# Edits to a minibinder against a putative Paraburkholderia acetyltransferase

A leucine on a surface helix, with an arginine to either side along that helix, marks the site on the target, a putative acetyltransferase from Paraburkholderia. A 77-residue minibinder faces it with its second and third helices. All structures here are predicted, and every binding outcome is computed from them rather than measured.

Target sequence: MNASGVSYQVVSPADQDAYKQFMTDLFDEELETLPDRLATVSDQQWAEFIKRRAGEHSVLYVARHEGRLVGGGGVGRIEQPSREHTVGLALNVAREYRGQGIGRALLVHTLLWAARAPSVERIELEVTANNASAIHLYQSVGFVVEGVKRDAFKKGERLIDLVQMAITGHDVRLPKC

Starting binder: MKFDGLSPEEFEKKLEEEYEKVVKKANEEGSEEVYEKGFSELVTEVAYLEQKDGSAKGLNIFKKAIVETEKRLKKKR

Predicted starting complex, target first:
């Protein structure tokens, strides 16, 4: 595991088809921590998603190896009055690329972006309770558990708790001089 | 291997030096793309080290390095 050969960039409109394929392939891996299926969306909806994730209020970083997307991580602003100071975080790495620091790199890129984004005052996420490695990673960068939504995630016939975590306030920002 | 074997103080100083190099190169070339590539390489190296060592200090040290470098150079990243 090393950073050699993996590069990280903010997603661009040119990545639309590659990102759609990455997500489709990820869901075909049938992981316990992902929904049973990827929601069906049109090419126009994917284009709008990508456009929003390269803007002022949201970001999506992609990890690329040998021209192929192998990971994605970023934040999207909650588009509701009184909640627009909050972004939701998601992080995904292709199975064969896990355990190599890619998830951590995507996470750190995203958090450093958020530290400079003037509108971001809270970063939150939900993670399945059975995803111990992700919970550990999030805690290592300052996420704090805020609660548990019981039976809030269904995988096949199994019900799984969702753990709610966040970084808030000054812990999001760059330190003052 | 820029950061192997450094004390916490040495790591912080080295990270600030490397970040400043990224900023200076990007300013000399007038290119945000050069900044993003150099910054991304630096973040990647620190994350790799932390994966190996189990440490988690790099994010806060990066934040400090960004603030100190921008104060010294009077530039946004």
């Amino acid at each position: 595991m090393n950073a050699s050969g993996v590069s990280y960039q903010v997603v661009s409109p040119a990545d639309q088809d590659a990102y759609k394929q990455f997500m489709t392939d990820l869901f075909d891996e049938e992981l316990e921590t992902l929904p049973d299926r990827l929601a069906t969306v049109s090419d126009q909806q994917w284009a709008e998603f990508i456009k929003r994730r390269a803007g002022e209020h949201s970001v999506l970083y992609v990890a690329r190896h040998e021209g192929r997307l192998v990971g994605g991580g970023g934040v999207g602003r909650i588009e509701q009055p009184s909640r627009e100071h909050t972004v939701g975080l998601a992080l995904n790495v292709a199975r064969e690329y896990r355990g190599q620091g890619i998830g951590r790199a995507l996470l750190v890129h995203t958090l450093l972006w958020a530290a400079r984004a003037p509108s971001v005052e809270r970063i939150e996420l939900e993670v399945t309770a059975n995803n111990a490695s992700a919970i550990h990673l999030y805690q290592s960068v300052g996420f704090v558990v805020e609660g548990v939504k019981r039976d809030a995630f269904k995988k096949g016939e199994r019900l799984i708790d969702l753990v709610q975590m966040a970084i808030t306030g000054h812990d999001v920002r760059l330190p003052k001089c | 291997m820029k950061f192997d074997g450094l004390s916490p103080e040495e790591f912080e100083k080295k990270l600030e030096e490397e970040y400043e190099k990224v900023v200076k190169k990007a300013n000399e070339e007038g290119s945000e793309e050069v900044y993003e590539k150099g910054f991304s390489e630096l973040v990647t190296e620190v994350a790799y080290l932390e994966q190996k060592d189990g440490s988690a200090k790099g994010l806060n040290i990066f934040k400090k390095a960004i603030v100190e470098t921008e104060k010294r150079l009077k530039k946004k990243r």

Each mutant is made from the best binder so far, called the parent, and compared with it.

## Glycine 38 to alanine

Changing glycine 38 to alanine is predicted to be neutral. Neither residue makes a steady target contact from this helix 2 position. Elsewhere, binder Lys63 gains a hydrogen bond to the backbone of target Val172, but the parent stays.

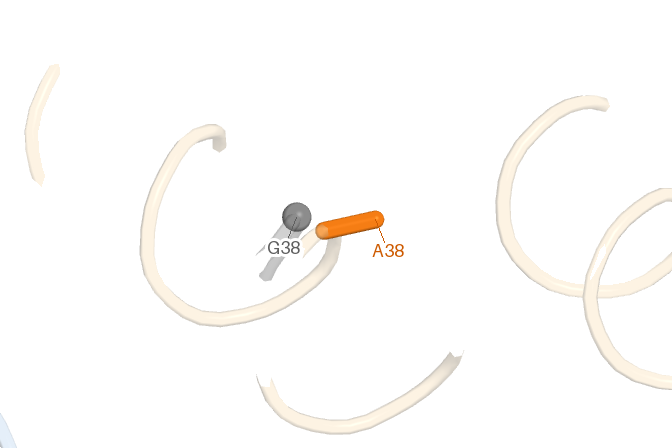
Glycine 38 to alanine, old in gray and new in orange; target residues, blue in close-ups, are too distant to draw here. Each close-up shows one of several predicted models, with close polar atoms joined by dashes; a bond that most other predictions lack is treated as absent in the text.

## Glutamate 50 to aspartate

The glutamate 50 to aspartate mutant ranks better and becomes the parent. On helix 2, Glu50 forms a salt bridge with target Arg104, whereas the shorter Asp50 only grazes it. The binder also shifts, so the benefit may come from its new seating, in which binder Gln51 hydrogen-bonds to that arginine.

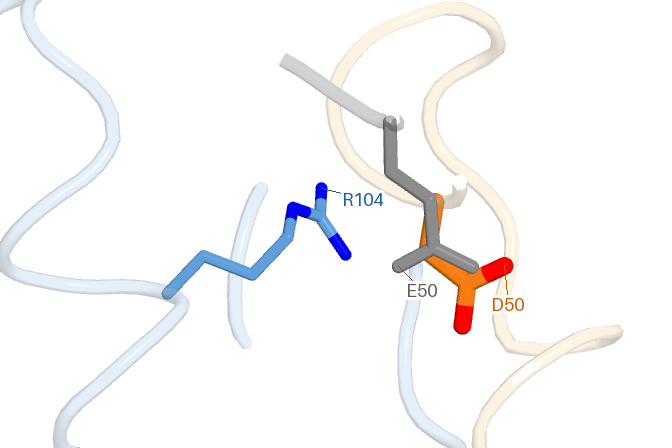
Glutamate 50 to aspartate, beside target Arg104.

## Tyrosine 35 to glutamine, phenylalanine 39 to histidine, glycine 54 to serine

Together, tyrosine 35 to glutamine, phenylalanine 39 to histidine and glycine 54 to serine are predicted to be strongly deleterious. In the parent's helix 2, Tyr35 hydrogen-bonds to target Arg116 and Phe39 rests against target Leu112. Loop residue Gly54 skims target Arg104 and Ser140. The mutant cannot be placed reliably on the target, and no single edit can be blamed.

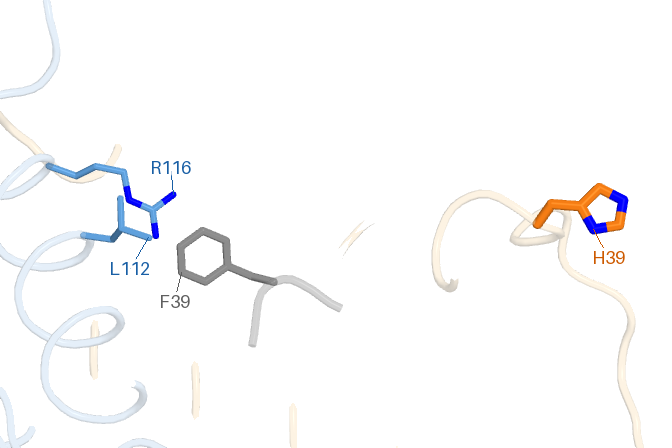
Phenylalanine 39 to histidine, laid onto the parent's pose, with target Leu112 and Arg116.

## Glutamine 51 to glutamate

Converting glutamine 51 to glutamate is predicted to boost binding, and the edit is carried forward. A hydrogen bond from this helix 2 position to target Arg104 becomes a salt bridge, and Glu51 also lies against target Gly101. Charge pairing probably helps, although the pose moves as well and binder Tyr48 gains contact with target Asn2.

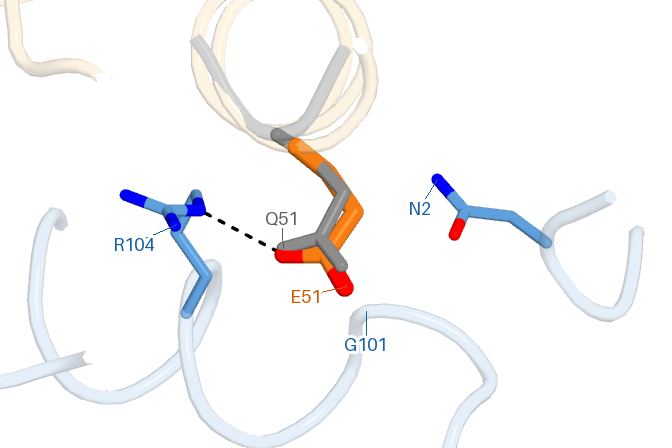
Glutamine 51 to glutamate, with target Asn2, Gly101 and Arg104.

## Phenylalanine 39 to leucine

Predicted affinity is lower for phenylalanine 39 to leucine. The aromatic ring covers target Leu112, while the smaller leucine merely brushes target His109. Binder Val43 also loses target Leu112, and binder Tyr19 its hydrogen bond to target Arg116, suggesting a looser fit in this parent.

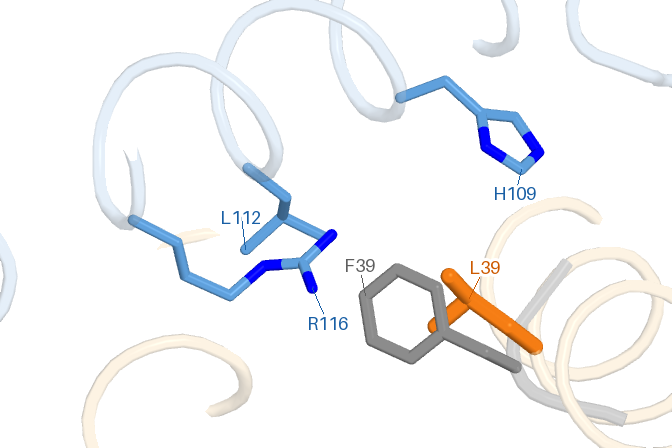
Phenylalanine 39 to leucine, near target His109, Leu112 and Arg116.

## Phenylalanine 62 to leucine

The phenylalanine 62 to leucine mutant ranks level with the parent and is not kept. Phe62 meets target Leu112 from helix 3, and leucine retains only a faint contact. The full ring therefore seems dispensable here.

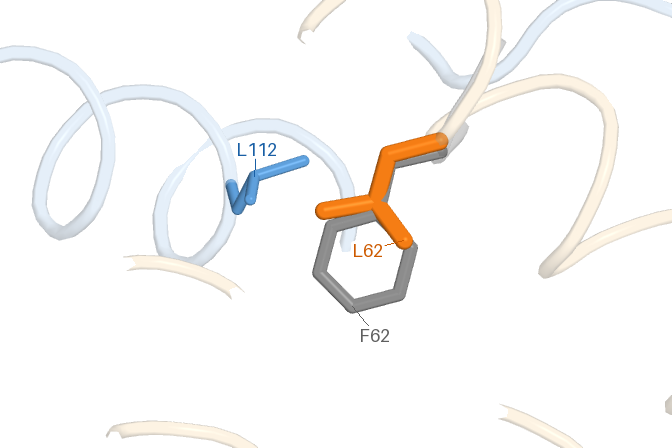
Phenylalanine 62 to leucine, beside target Leu112.

## Aspartate 53 to asparagine

For aspartate 53 to asparagine, the predicted effect is negative. The edit removes a charge at the end of helix 2, but neither residue consistently touches the target, so the contacts do not explain the result.

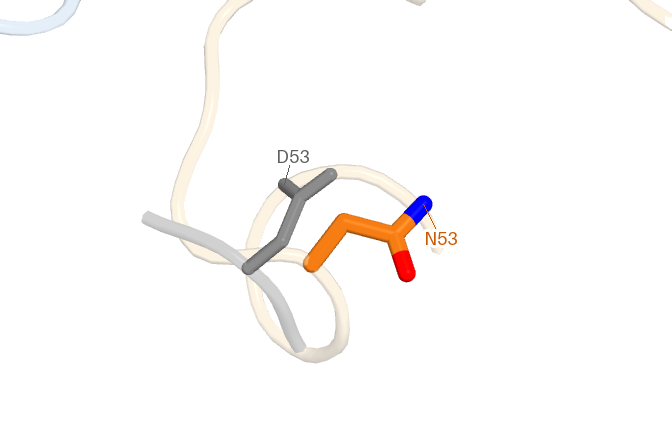
Aspartate 53 to asparagine, with no target residue near enough to draw.

## Leucine 59 to glutamine

Changing leucine 59 to glutamine is predicted to diminish binding. Leu59, on helix 3, sits against target Val108 and Leu112, and glutamine keeps only the valine. A polar amide is probably a poor match for this hydrophobic surface.

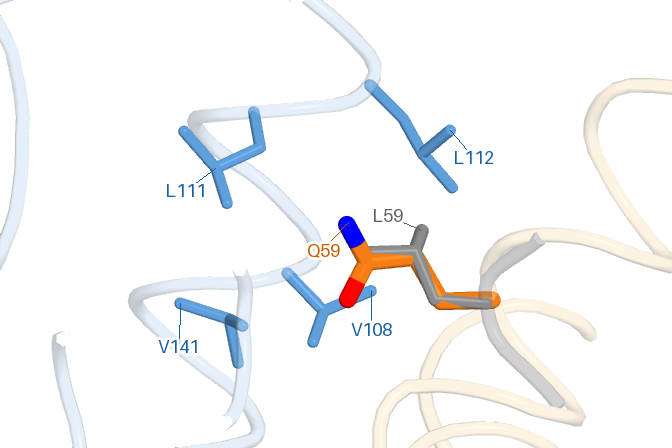
Leucine 59 to glutamine, among target Val108, Leu111, Leu112 and Val141.

## Lysine 63 to isoleucine

The lysine 63 to isoleucine mutant ranks far worse. From helix 3, Lys63 lies along target Leu112, Leu174 and Pro175, whereas isoleucine leaves the binder's placement uncertain. Lysine offers a long, flexible hydrocarbon stem with a charged tip, which a shorter, branched residue may be unable to replace.

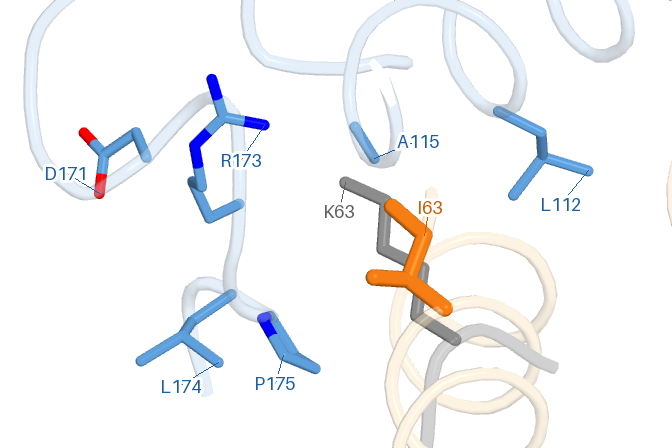
Lysine 63 to isoleucine, with target Leu112, Ala115, Asp171, Arg173, Leu174 and Pro175.

## Isoleucine 66 to threonine

Predicted affinity is much lower for isoleucine 66 to threonine. On helix 3, Ile66 lightly contacts target Leu112, Arg116 and Leu174, while threonine just reaches the arginine. Binder Lys63 and Val67 also lose target Leu174 and Pro175, respectively. Nonpolar bulk here may help seat the helix against that target loop.

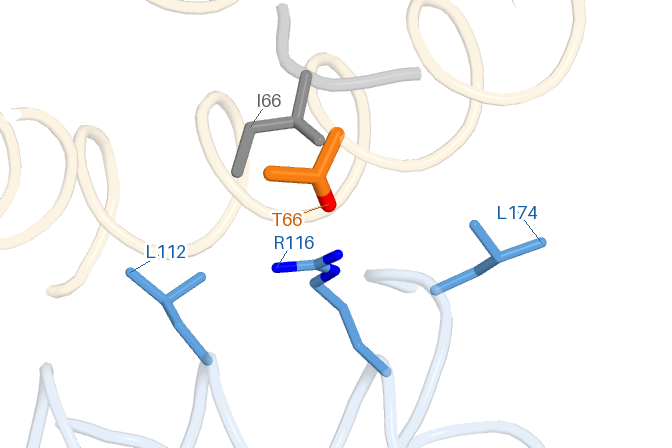
Isoleucine 66 to threonine, near target Leu112, Arg116 and Leu174.

## Tyrosine 48 to aspartate

The edit of tyrosine 48 to aspartate is predicted to be deleterious. Tyr48 extends from helix 2 onto target Met1 and Asn2, but aspartate makes only glancing contact with target Asn2 and Ala3. Losing the broad ring is a plausible cause, although contacts also rearrange along helix 3.

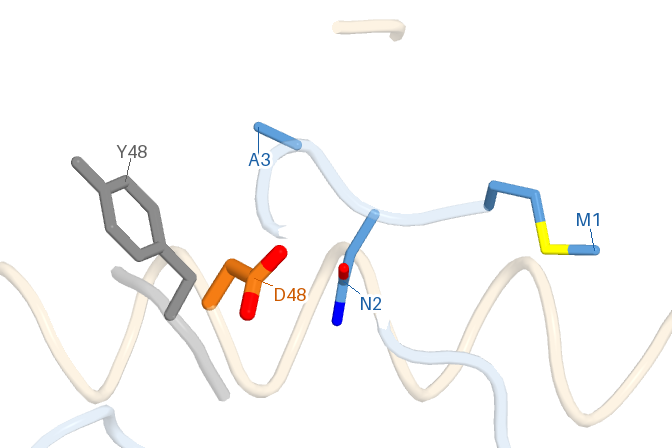
Tyrosine 48 to aspartate, with target Met1, Asn2 and Ala3.

## Aspartate 50 to tryptophan

Changing aspartate 50 to tryptophan has a strongly negative predicted effect. Like aspartate, the large ring only skims target Arg104, adding a marginal contact with target Val108. Nearby, binder Ala47 loses target Ala105 and binder Tyr48 loses target Asn2. Since aspartate also outranks glutamate, a small side chain may seat helix 2 best.

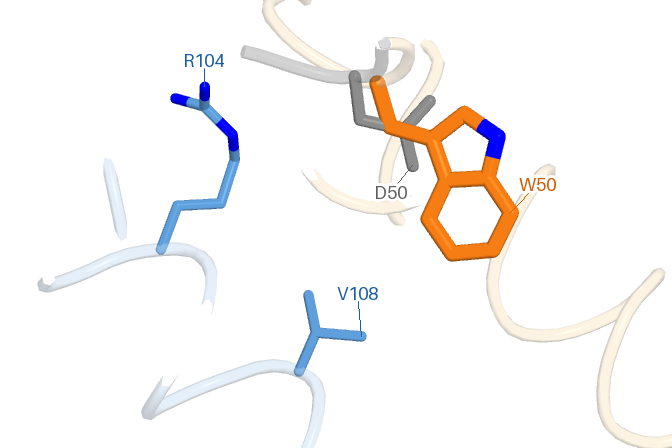
Aspartate 50 to tryptophan, beside target Arg104 and Val108.

## Glycine 54 to proline

The glycine 54 to proline edit is predicted to diminish binding sharply. Glycine's light contacts with target Arg104 and Ser140 disappear, as does the hydrogen bond from the backbone of binder Ser55 to that arginine. Proline restricts backbone angles and probably distorts the loop between helices 2 and 3.

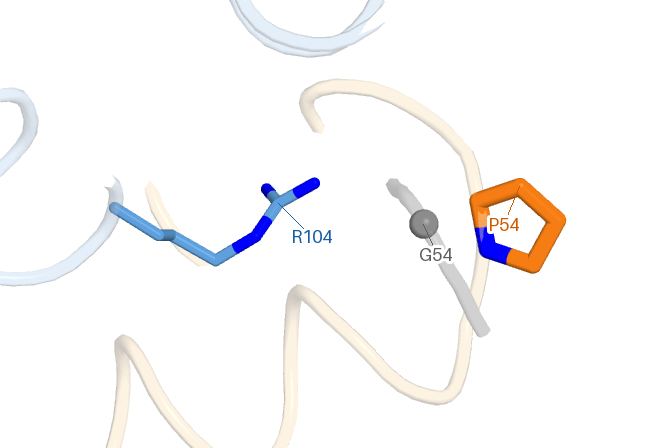
Glycine 54 to proline, near target Arg104.

## Lysine 63 to valine

Converting lysine 63 to valine is predicted to be highly deleterious. Where lysine spans target Leu112, Leu174 and Pro175, valine yields no dependable model of the complex. As with isoleucine, hydrophobicity alone appears unable to substitute for lysine's reach or charge.

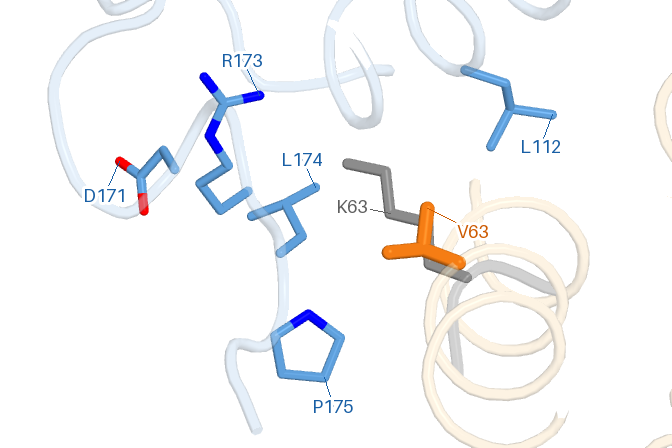
Lysine 63 to valine, with target Leu112, Asp171, Arg173, Leu174 and Pro175.

## Glutamate 51 to threonine

The glutamate 51 to threonine mutant ranks far worse. Threonine hydrogen-bonds to target Arg104 but gives up the salt bridge and the contact with target Gly101, and binder Tyr48 parts from target Asn2. Together with the glutamine comparison, this suggests that a neutral hydrogen bond is worth less here than a charge pair.

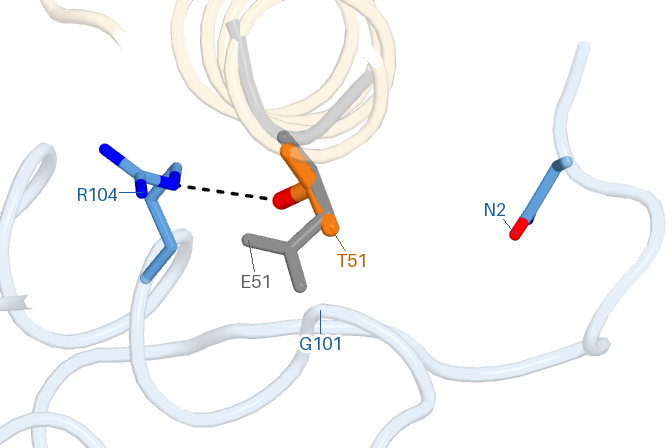
Glutamate 51 to threonine, near target Asn2, Gly101 and Arg104.

## Glutamate 51 to aspartate

Predicted affinity is essentially unchanged by glutamate 51 to aspartate, and the parent is retained. Aspartate preserves both the salt bridge to target Arg104 and the contact with target Gly101. Charge appears to matter more than length at this position.

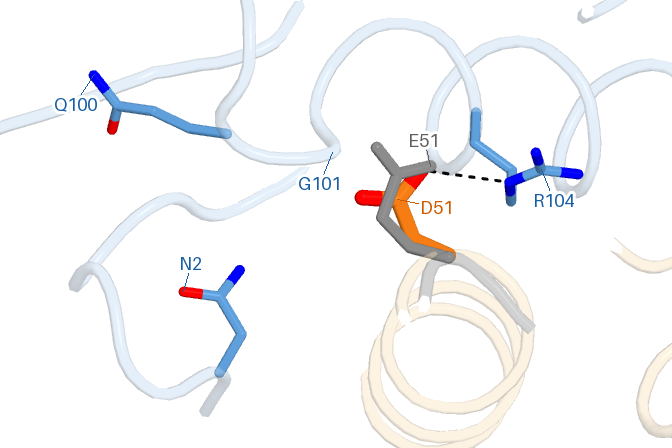
Glutamate 51 to aspartate, with target Asn2, Gln100, Gly101 and Arg104.

## Phenylalanine 39 to leucine, valine 43 to threonine, arginine 77 to tryptophan

Combining phenylalanine 39 to leucine, valine 43 to threonine and arginine 77 to tryptophan is predicted to be beneficial, and this mutant becomes the parent. Leu39 trades the ring's packing against target Leu112 for light contact with it and target Arg116. On helix 2, Thr43 keeps valine's contacts with target Val108, His109 and Leu112. The binder's terminal residue 77 has no lasting target contact in either form.

Elsewhere, binder Thr44 replaces binder Ser40 as the hydrogen-bond partner of target His109, and binder Leu59 and Lys63 gain target Leu111 and Ala115, respectively. Because Leu39 alone ranks worse, the gain presumably depends on one or both accompanying edits, whose effects cannot be separated.

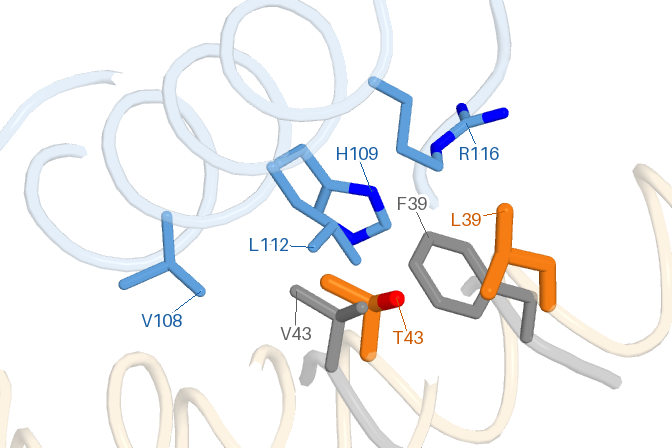
Valine 43 to threonine and phenylalanine 39 to leucine, with target Val108, His109, Leu112 and Arg116.

## Leucine 39 to isoleucine

The leucine 39 to isoleucine edit is predicted to be neutral and is not adopted. Isoleucine settles against target Leu112 and Arg116, which leucine only grazes, yet this fuller contact brings no evident advantage.

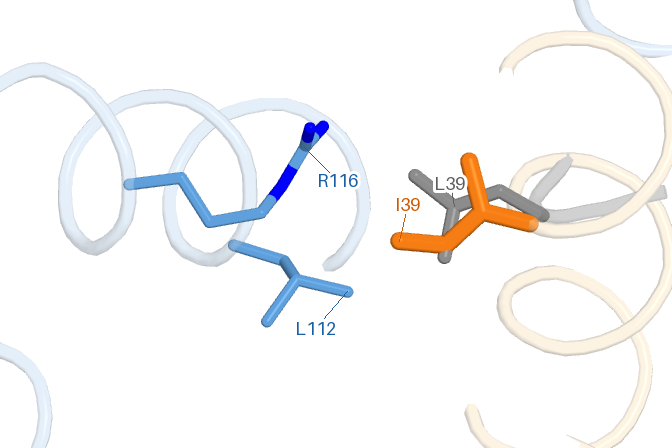
Leucine 39 to isoleucine, beside target Leu112 and Arg116.

## The resulting design

The best design carries phenylalanine 39 to leucine, valine 43 to threonine, glutamate 50 to aspartate, glutamine 51 to glutamate and arginine 77 to tryptophan. It ranks far better than the start, and its interface is predicted with confidence.

Final binder: MKFDGLSPEEFEKKLEEEYEKVVKKANEEGSEEVYEKGLSELTTEVAYLDEKDGSAKGLNIFKKAIVETEKRLKKKW

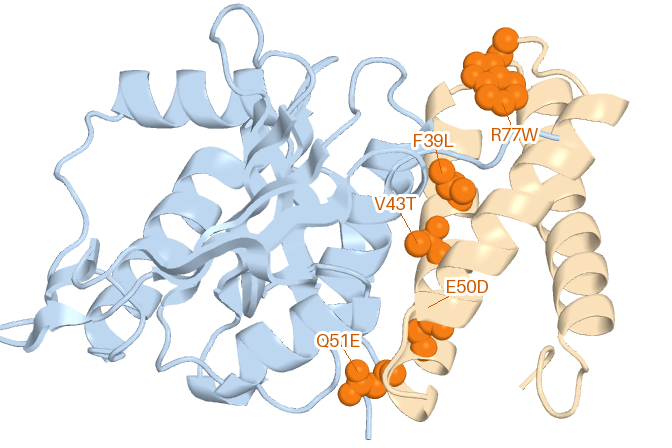
The final complex, with the target pale blue, the binder pale orange and side chains that differ from the start as orange spheres.

## What the target wants from a binder

Around target Arg104, the predictions favor an acidic residue of either length at binder position 51, a short aspartate at 50 and glycine in the loop at 54. Across target Val108, Leu112 and the Leu174 loop, they favor nonpolar binder residues Leu59 and Ile66 and the long side chain of Lys63. Binder Tyr48 is preferred at the target's N-terminus, and binder Asp53 outranks asparagine for reasons that remain unclear. Binder position 62 tolerates leucine, while the choice at 39 appears to depend on the accompanying residues.

The predictions argue against a binder with an uncharged residue at 51, bulk at 50, proline at 54, aspartate at 48, polar replacements at 59 or 66, or short, branched side chains at 63.